The target is the mitochondrial pentatricopeptide repeat-containing protein 2 of Neognathae.

Target sequence: MAGKRYLLTEDNIKLQEFQQAKLAIRNEFHGNKDQYFKNIKEKLKENRVILKNELKILLHLCQTSSDVELAKKVIYRYHEQNGSTDLHGFKFGPLFMRLCFELDLETPAVELIKDQNLHGFFSESTSFHILMTMLFKKGHYKSKY

Starting minibinder sequence: MRIEKVEKLLEIIDSLEDGMEEIVNSYLDAMRKDPEPDEEIIELIEEIKESKLYYYKRLKKILKKRLKKLKKNQ

Backbone model:
Amino acid sequence: MAGKRYLLTEDNIKLQEFQQAKLAIRNEFHGNKDQYFKNIKEKLKENRVILKNELKILLHLCQTSSDVELAKKVIYRYHEQNGSTDLHGFKFGPLFMRLCFELDLETPAVELIKDQNLHGFFSESTSFHILMTMLFKKGHYKSKY
Amino acid sequence: MRIEKVEKLLEIIDSLEDGMEEIVNSYLDAMRKDPEPDEEIIELIEEIKESKLYYYKRLKKILKKRLKKLKKNQ
Repeated sequence: MAGKRYLLTEDNIKLQEFQQAKLAIRNEFHGNKDQYFKNIKEKLKENRVILKNELKILLHLCQTSSDVELAKKVIYRYHEQNGSTDLHGFKFGPLFMRLCFELDLETPAVELIKDQNLHGFFSESTSFHILMTMLFKKGHYKSKY
Repeated sequence: MRIEKVEKLLEIIDSLEDGMEEIVNSYLDAMRKDPEPDEEIIELIEEIKESKLYYYKRLKKILKKRLKKLKKNQ
């Protein structure tokens, strides 16, 4: 397999589709993002169940590194409540990686993918593909200086 | 859990591990061919690879124990 194929196209990580979904969801919320985040924070404080759709919406509403810090907490909570089913969380792995890629936030992406407590949340090859693309891009730009 | 299901899970995990290694090694190979490779990023990628290999090794160990127990009770 030619290694440069993985490095050259955003089509392999479906970033445009993710960005379009983010725009659609943000339009539905019309500036209610802060109330949504407040409601999620309250659910975390009260140890209430985080619903699948709630995590999905949260990840699409994140716009800043501060938003991603909340998303990290919610991911751990969601994974914890789904218990020992290590393979159930794989569809959120790529979504979180796309978010980190879009925001150029490699630190939270690396932190979570390495964490053994997430029990395979990031075991699917797409999550690795997105993260490796981001890290290669950073190493490539860094070496030009 | 039935023997057949545990055997299928082991096959799936082997496939996931192989897929991860192929992708990560492809990127490592590309970075090492760079005339000025970023050693910090290469080391980071190697750490990620080793962390996930440890995870897959642990998971397979648990399932192989389960399989051995199920076959004993057969």

All structures and binding effects described here are computed predictions, not measurements.

## Candidate 1

The binder mutations are L to M at position 9 and K to D at position 52. L9 has no stable contact, while K52 lies against target F128 and hydrogen-bonds to the target's I113 backbone. The pair is strongly disfavored by the calculation, and no reliable complex emerges. Aspartate may suit backbone carbonyls poorly, though neither mutation is tested alone.

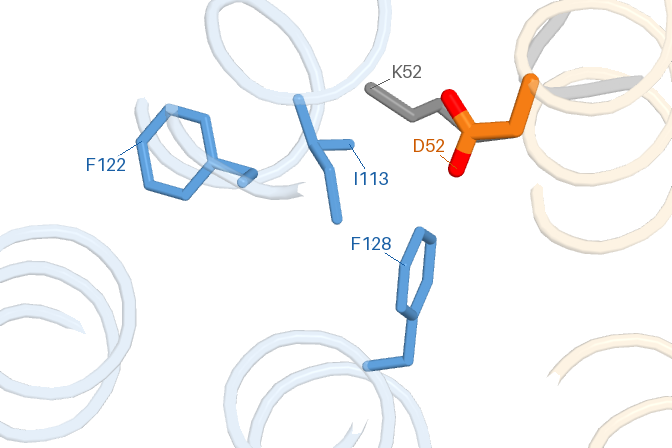
K to D at position 52 near target I113, F122 and F128, overlaid on the earlier complex (old side chain gray, new orange, target blue). In every panel, a dashed line is a polar contact in that particular model; only those that persist from model to model count as bonds in the text.

## Candidate 2

Y changes to F at positions 27 and 55. Y27 touches target Y6, L7, M132, T133 and F136 and hydrogen-bonds to T133; Y55 touches target H119 and G120. The candidate is predicted to bind worse. F27 keeps much of the packing but cannot form the hydrogen bond, a plausible cost, and F55 loses target G120.

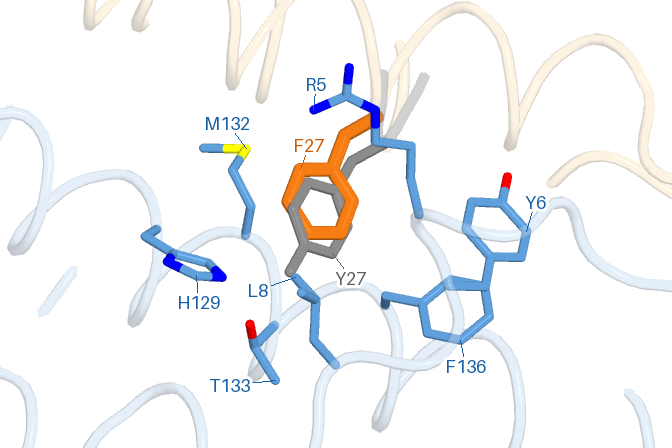
Y to F at position 27, with target Y6, M132, T133 and F136.

## Candidate 3

L to N at position 9, previously without a stable contact, accompanies D to A at position 38, a loop site against target G139. The pair is predicted to boost binding and enters the working design. N9 reaches target L87 and A38 still touches G139. Either the added contact or the removed charge could be responsible.

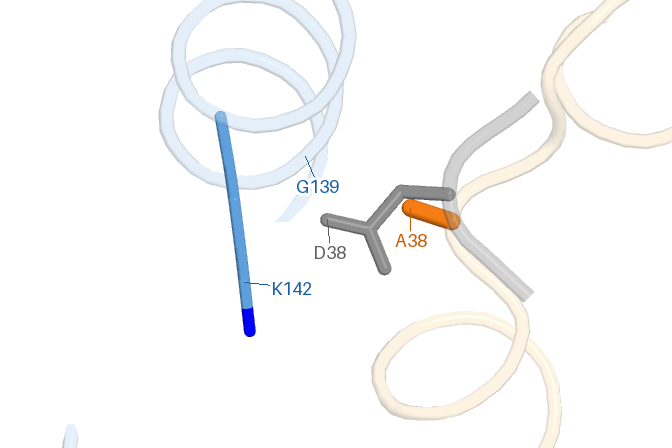
D to A at position 38, beside target G139 and K142.

## Candidate 4

The mutations are M to L at position 20, which contacts target F128, and I to L at position 41, which contacts target L135 and K138. They are expected to reduce affinity sharply. L20 retains F128, but L41 retains only L135, and the binder loses A38's contact with target G139 and E40's salt bridge to target K142. Altered branching may unseat this end of the interface.

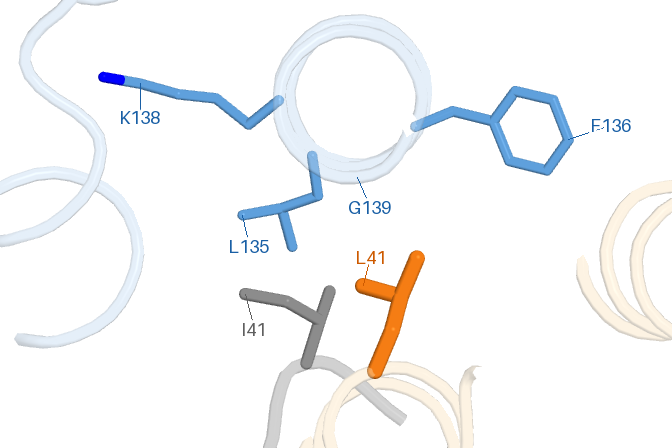
I to L at position 41, with target L135, F136, K138 and G139.

## Candidate 5

M to L at position 20, against target F128, now accompanies E to D at position 47, the salt-bridge partner of target K114. This candidate underperforms in silico. Both interactions survive, so the contacts offer little explanation. L20 appears in both this candidate and the previous one, which casts suspicion on it without isolating it.

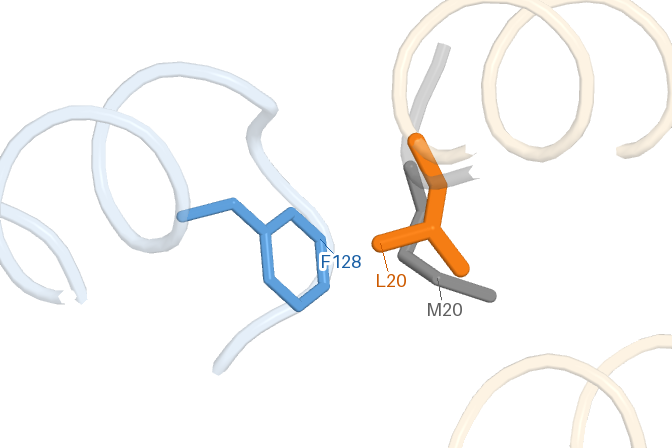
M to L at position 20, next to target F128.

## Candidate 6

This candidate combines Y to N at position 27, A to L at position 38, I to V at position 48 and Y to N at position 55. On the target, Y27 touches M132, T133 and F136; A38 touches G139; I48 touches V110, I113 and K114; and Y55 touches H119. It is predicted to bind far worse, with no dependable placement. Shrinking the side chains at 27 and 48 may remove essential hydrophobic packing.

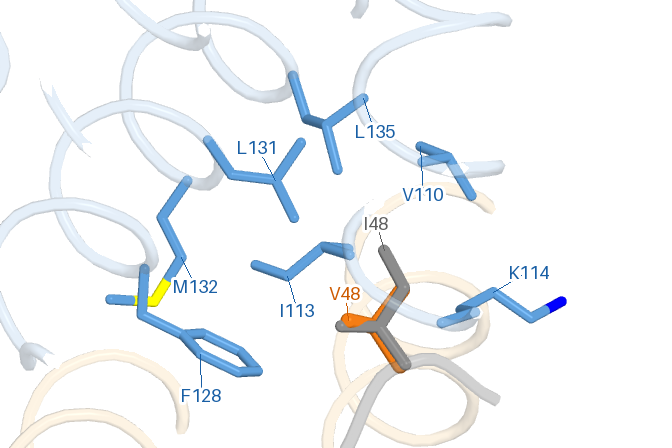
I to V at position 48, among target V110, I113, K114 and L131.

## Candidate 7

The mutations are N to Y at position 9, I to L at position 23, Y to D at position 27 and I to V at position 48. The old residues contact, respectively, target L87; S125, F128 and H129; M132, T133 and F136; and V110, I113 and K114. The calculation disfavors the set. The binder shifts, its Y9 and L23 find no stable partners, and D27 keeps only F136. V48 stays engaged, so weakened packing along the first helix is the likelier cause.

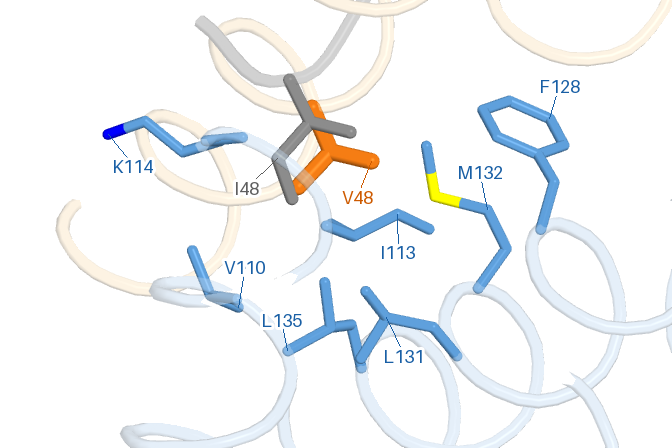
I to V at position 48, with target V110, I113, F128, L131 and M132.

## Candidate 8

The sole mutation is Y to R at position 55, where tyrosine rests on target H119. It is predicted to diminish binding. R55 hydrogen-bonds to H119 and also touches target Q116, so added contacts do not explain the result. A long, positively charged side chain may be costly to confine here.

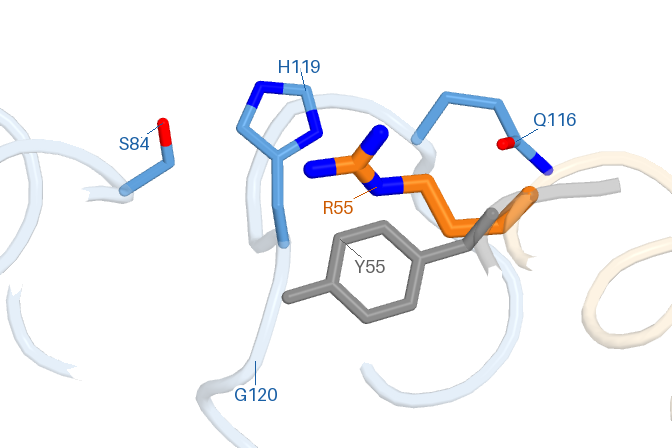
Y to R at position 55, near target Q116, H119 and G120.

## Candidate 9

I to K at position 23 replaces a contact with target S125, F128 and H129, and L to F at position 44 replaces one with target V110 and L135. Affinity is expected to fall. The binder moves: K23 only grazes S125, F44 trades L135 for target K114, and Y27 loses its hydrogen bond to target T133. Charge at one hydrophobic site and bulk at the other may both disturb the fit.

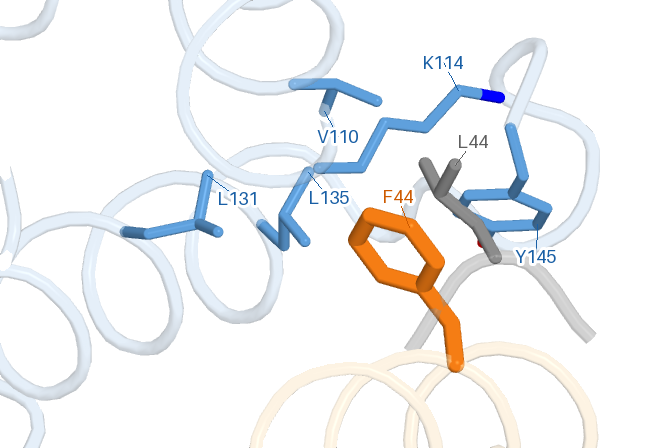
L to F at position 44, with target V110, K114 and L135.

## Candidate 10

K changes to Q at position 52. In the working design, K52 touches target H119 and F128 and hydrogen-bonds to H119 and the F122 backbone. Predicted binding is essentially unchanged, and the lysine stays. Q52 keeps only the F128 contact, suggesting that these hydrogen bonds contribute little net benefit.

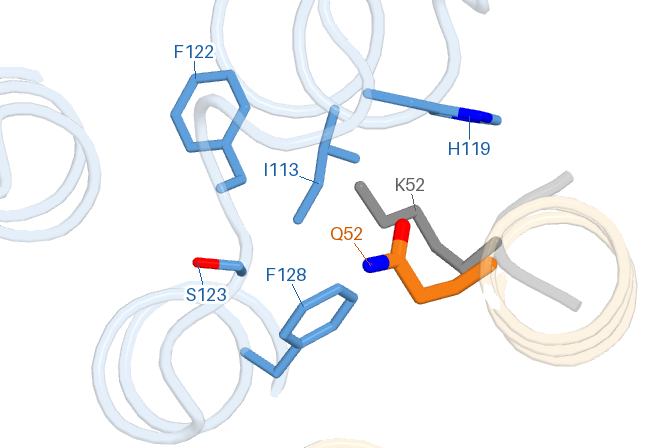
K to Q at position 52, near target H119, F122 and F128.

## Candidate 11

Y changes to Q at position 55, where the ring contacts target H119. The candidate is predicted to bind far better and becomes the working design. Q55 touches target Q116 and H119 and hydrogen-bonds to the target's I113 backbone, while binder S51 gains contacts with target K114 and Q116. A neutral amide of this length seems to satisfy a backbone group that tyrosine, phenylalanine and arginine leave unengaged.

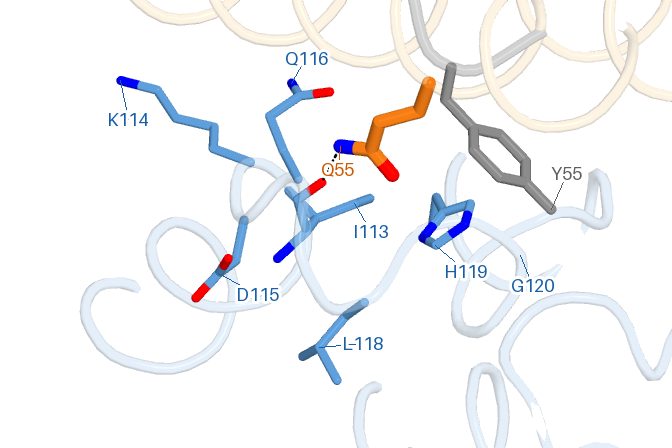
Y to Q at position 55, with target I113, Q116 and H119.

## Candidate 12

The mutations are K to R at position 5, V to A at position 24, Q to F at position 55 and L to K at position 63. On the target, K5 brushes H88, V24 contacts M132, Q55 bonds to the I113 backbone and L63 contacts T85. The set underperforms badly in silico, giving no trustworthy complex. Phenylalanine cannot make glutamine's hydrogen bond, though lost packing at 24 or 63 could also matter.

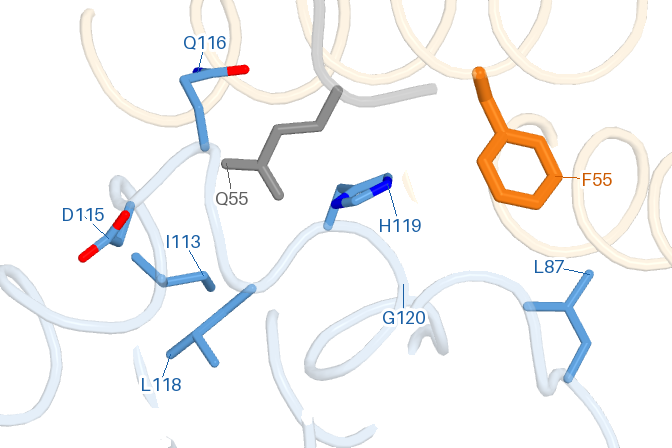
Q to F at position 55 near target I113, Q116 and H119, overlaid on the earlier complex.

## Candidate 13

I to W at position 45 enlarges a residue lying against target M132 and L135. This is expected to reduce affinity greatly. W45 keeps both partners, but binder I23, V24 and Y27 lose contact with target F128, M132 and F136, respectively. The large ring probably wedges the first helix away from the target.

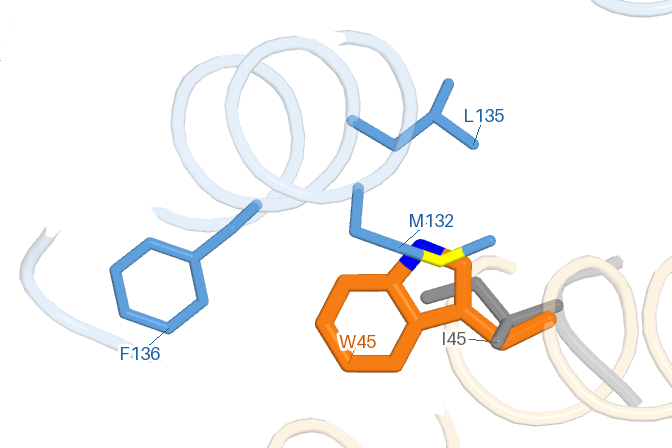
I to W at position 45, against target M132, L135 and F136.

## Candidate 14

Y changes to R at position 54, which leans on target Q116. The calculation shows no clear preference, so the tyrosine is kept. R54 makes only glancing contact with Q116, suggesting that close packing at this position is dispensable.

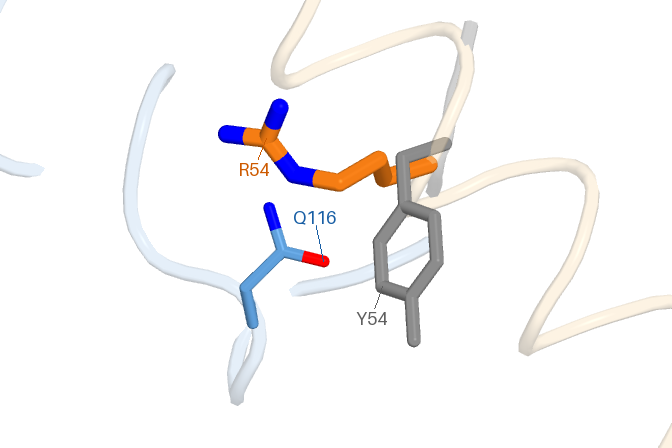
Y to R at position 54, beside target Q116.

## Candidate 15

This candidate carries L to R at position 16, A to L at position 30, Y to F at position 56 and I to E at position 62. On the target, L16 touches S123 and E124, A30 grazes F136, Y56 bonds to the S123 backbone and I62 touches H119. The set outperforms the working design in silico and replaces it.

R16 forms a salt bridge with target E124 and a hydrogen bond to S123, and E62 hydrogen-bonds to target H119. L30 contacts target Y6 and F136, while F56 gives up the backbone bond and gains target F128. Better polar pairing and fuller aromatic packing may both help, but their shares are unknown.

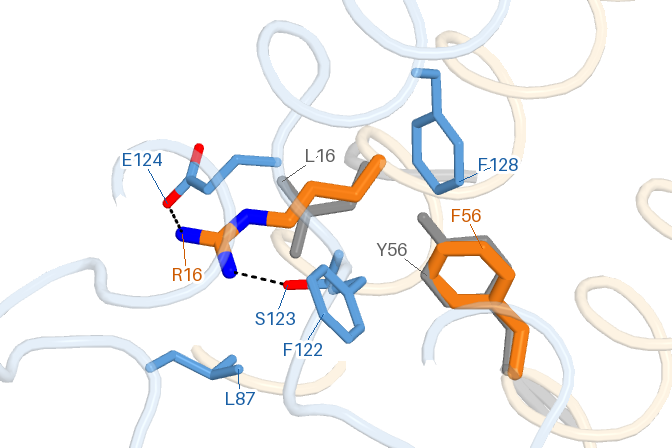
L to R at position 16 and Y to F at position 56, with target S123, E124 and F128.

## Candidate 16

V to K at position 24, which contacts target M132, accompanies D to E at position 34, which skims target S143. Predicted affinity stays about level, and neither mutation is retained. K24 contacts target F128 and E34 hydrogen-bonds to target H140, but R16 loses its salt bridge to target E124. Gains and losses may cancel.

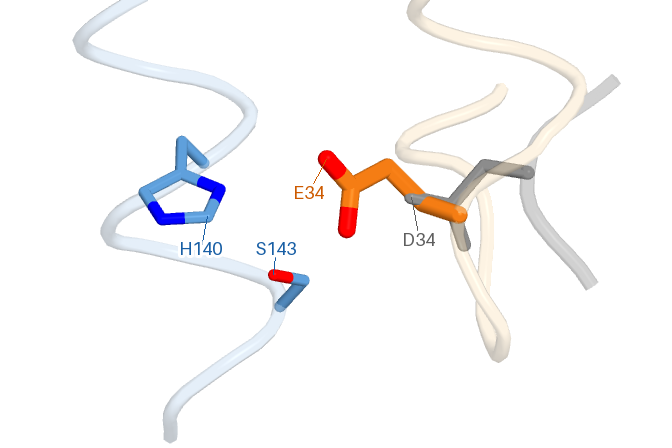
D to E at position 34, near target H140 and S143.

## Candidate 17

The mutations are P to S at position 35, a loop site without stable contacts, and L to M at position 59, which touches target S84, T85 and H119. The pair is neutral in silico and is not carried forward. S35 remains unengaged and M59 settles on target H119 and G120, apparently an even exchange of packing.

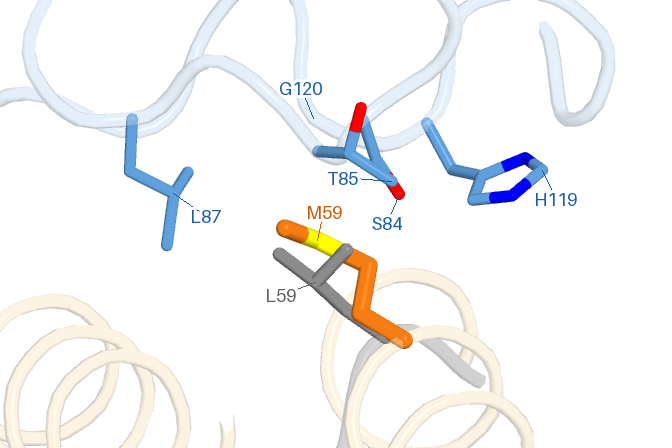
L to M at position 59, with target S84, T85, H119 and G120.

## Candidate 18

R changes to G at position 58, where arginine lies on target H119 and hydrogen-bonds to the target's Q116 backbone. The calculation strongly disfavors this mutation. G58 has no lasting contact, and binder S51 and E62 lose interactions with Q116 and H119, respectively. Glycine probably both removes an anchor and loosens the helix.

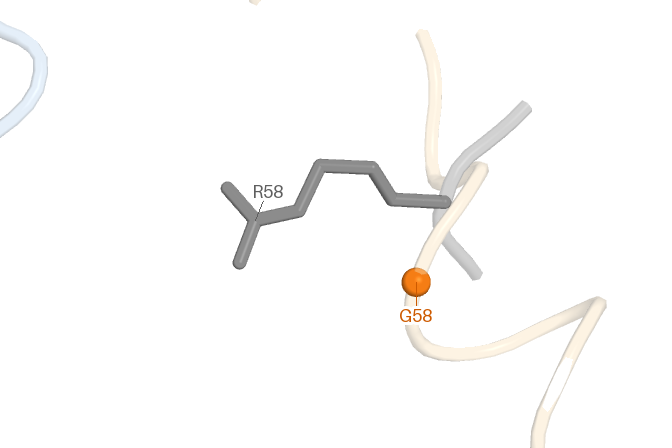
R to G at position 58, with the old binder overlaid on the new complex and no target residue close enough to draw.

## Final design

Candidate 15 is the best overall and is predicted to bind far better than the starting design. It carries N9, R16, L30, A38, Q55, F56 and E62.

Final sequence: MRIEKVEKNLEIIDSREDGMEEIVNSYLDLMRKDPEPAEEIIELIEEIKESKLYQFKRLKKELKKRLKKLKKNQ

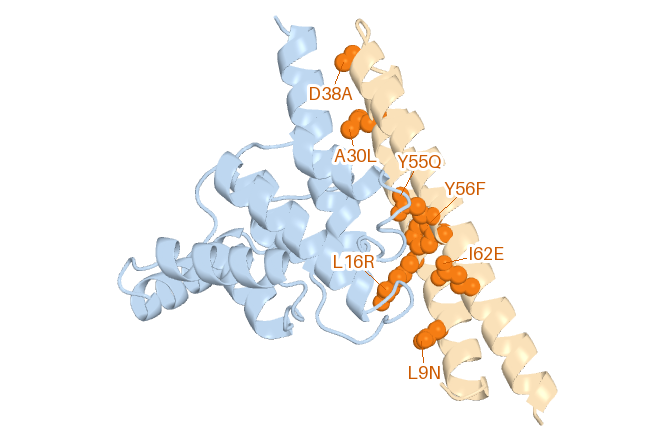
The final complex, with the target pale blue, the binder pale orange and side chains that differ from the start as orange spheres.

The predictions favor a closely fitted hydrophobic core against target V110, F128, M132, L135 and F136. The binder supplies it with M20, I23, I41, L44, I45 and I48, together with Y27, whose hydroxyl reaches target T133.

Along the target stretch from I113 to H119, they favor polar side chains that reach the backbone. Glutamine at binder position 55 gives the clearest single gain, and arginine at 58 is worth preserving. Binder R16, E40 and E47 complement target E124, K142 and K114, although none is tested alone. Binder positions 35, 54 and 59 appear more tolerant, and 52 accepts glutamine.

The calculations argue against tryptophan at 45, glycine at 58 and arginine or aromatic rings at 55. Less conclusively, since these mutations come in groups, they also disfavor replacing Y27, charge at 23, aspartate at 52 and even conservative changes at 20 and 41.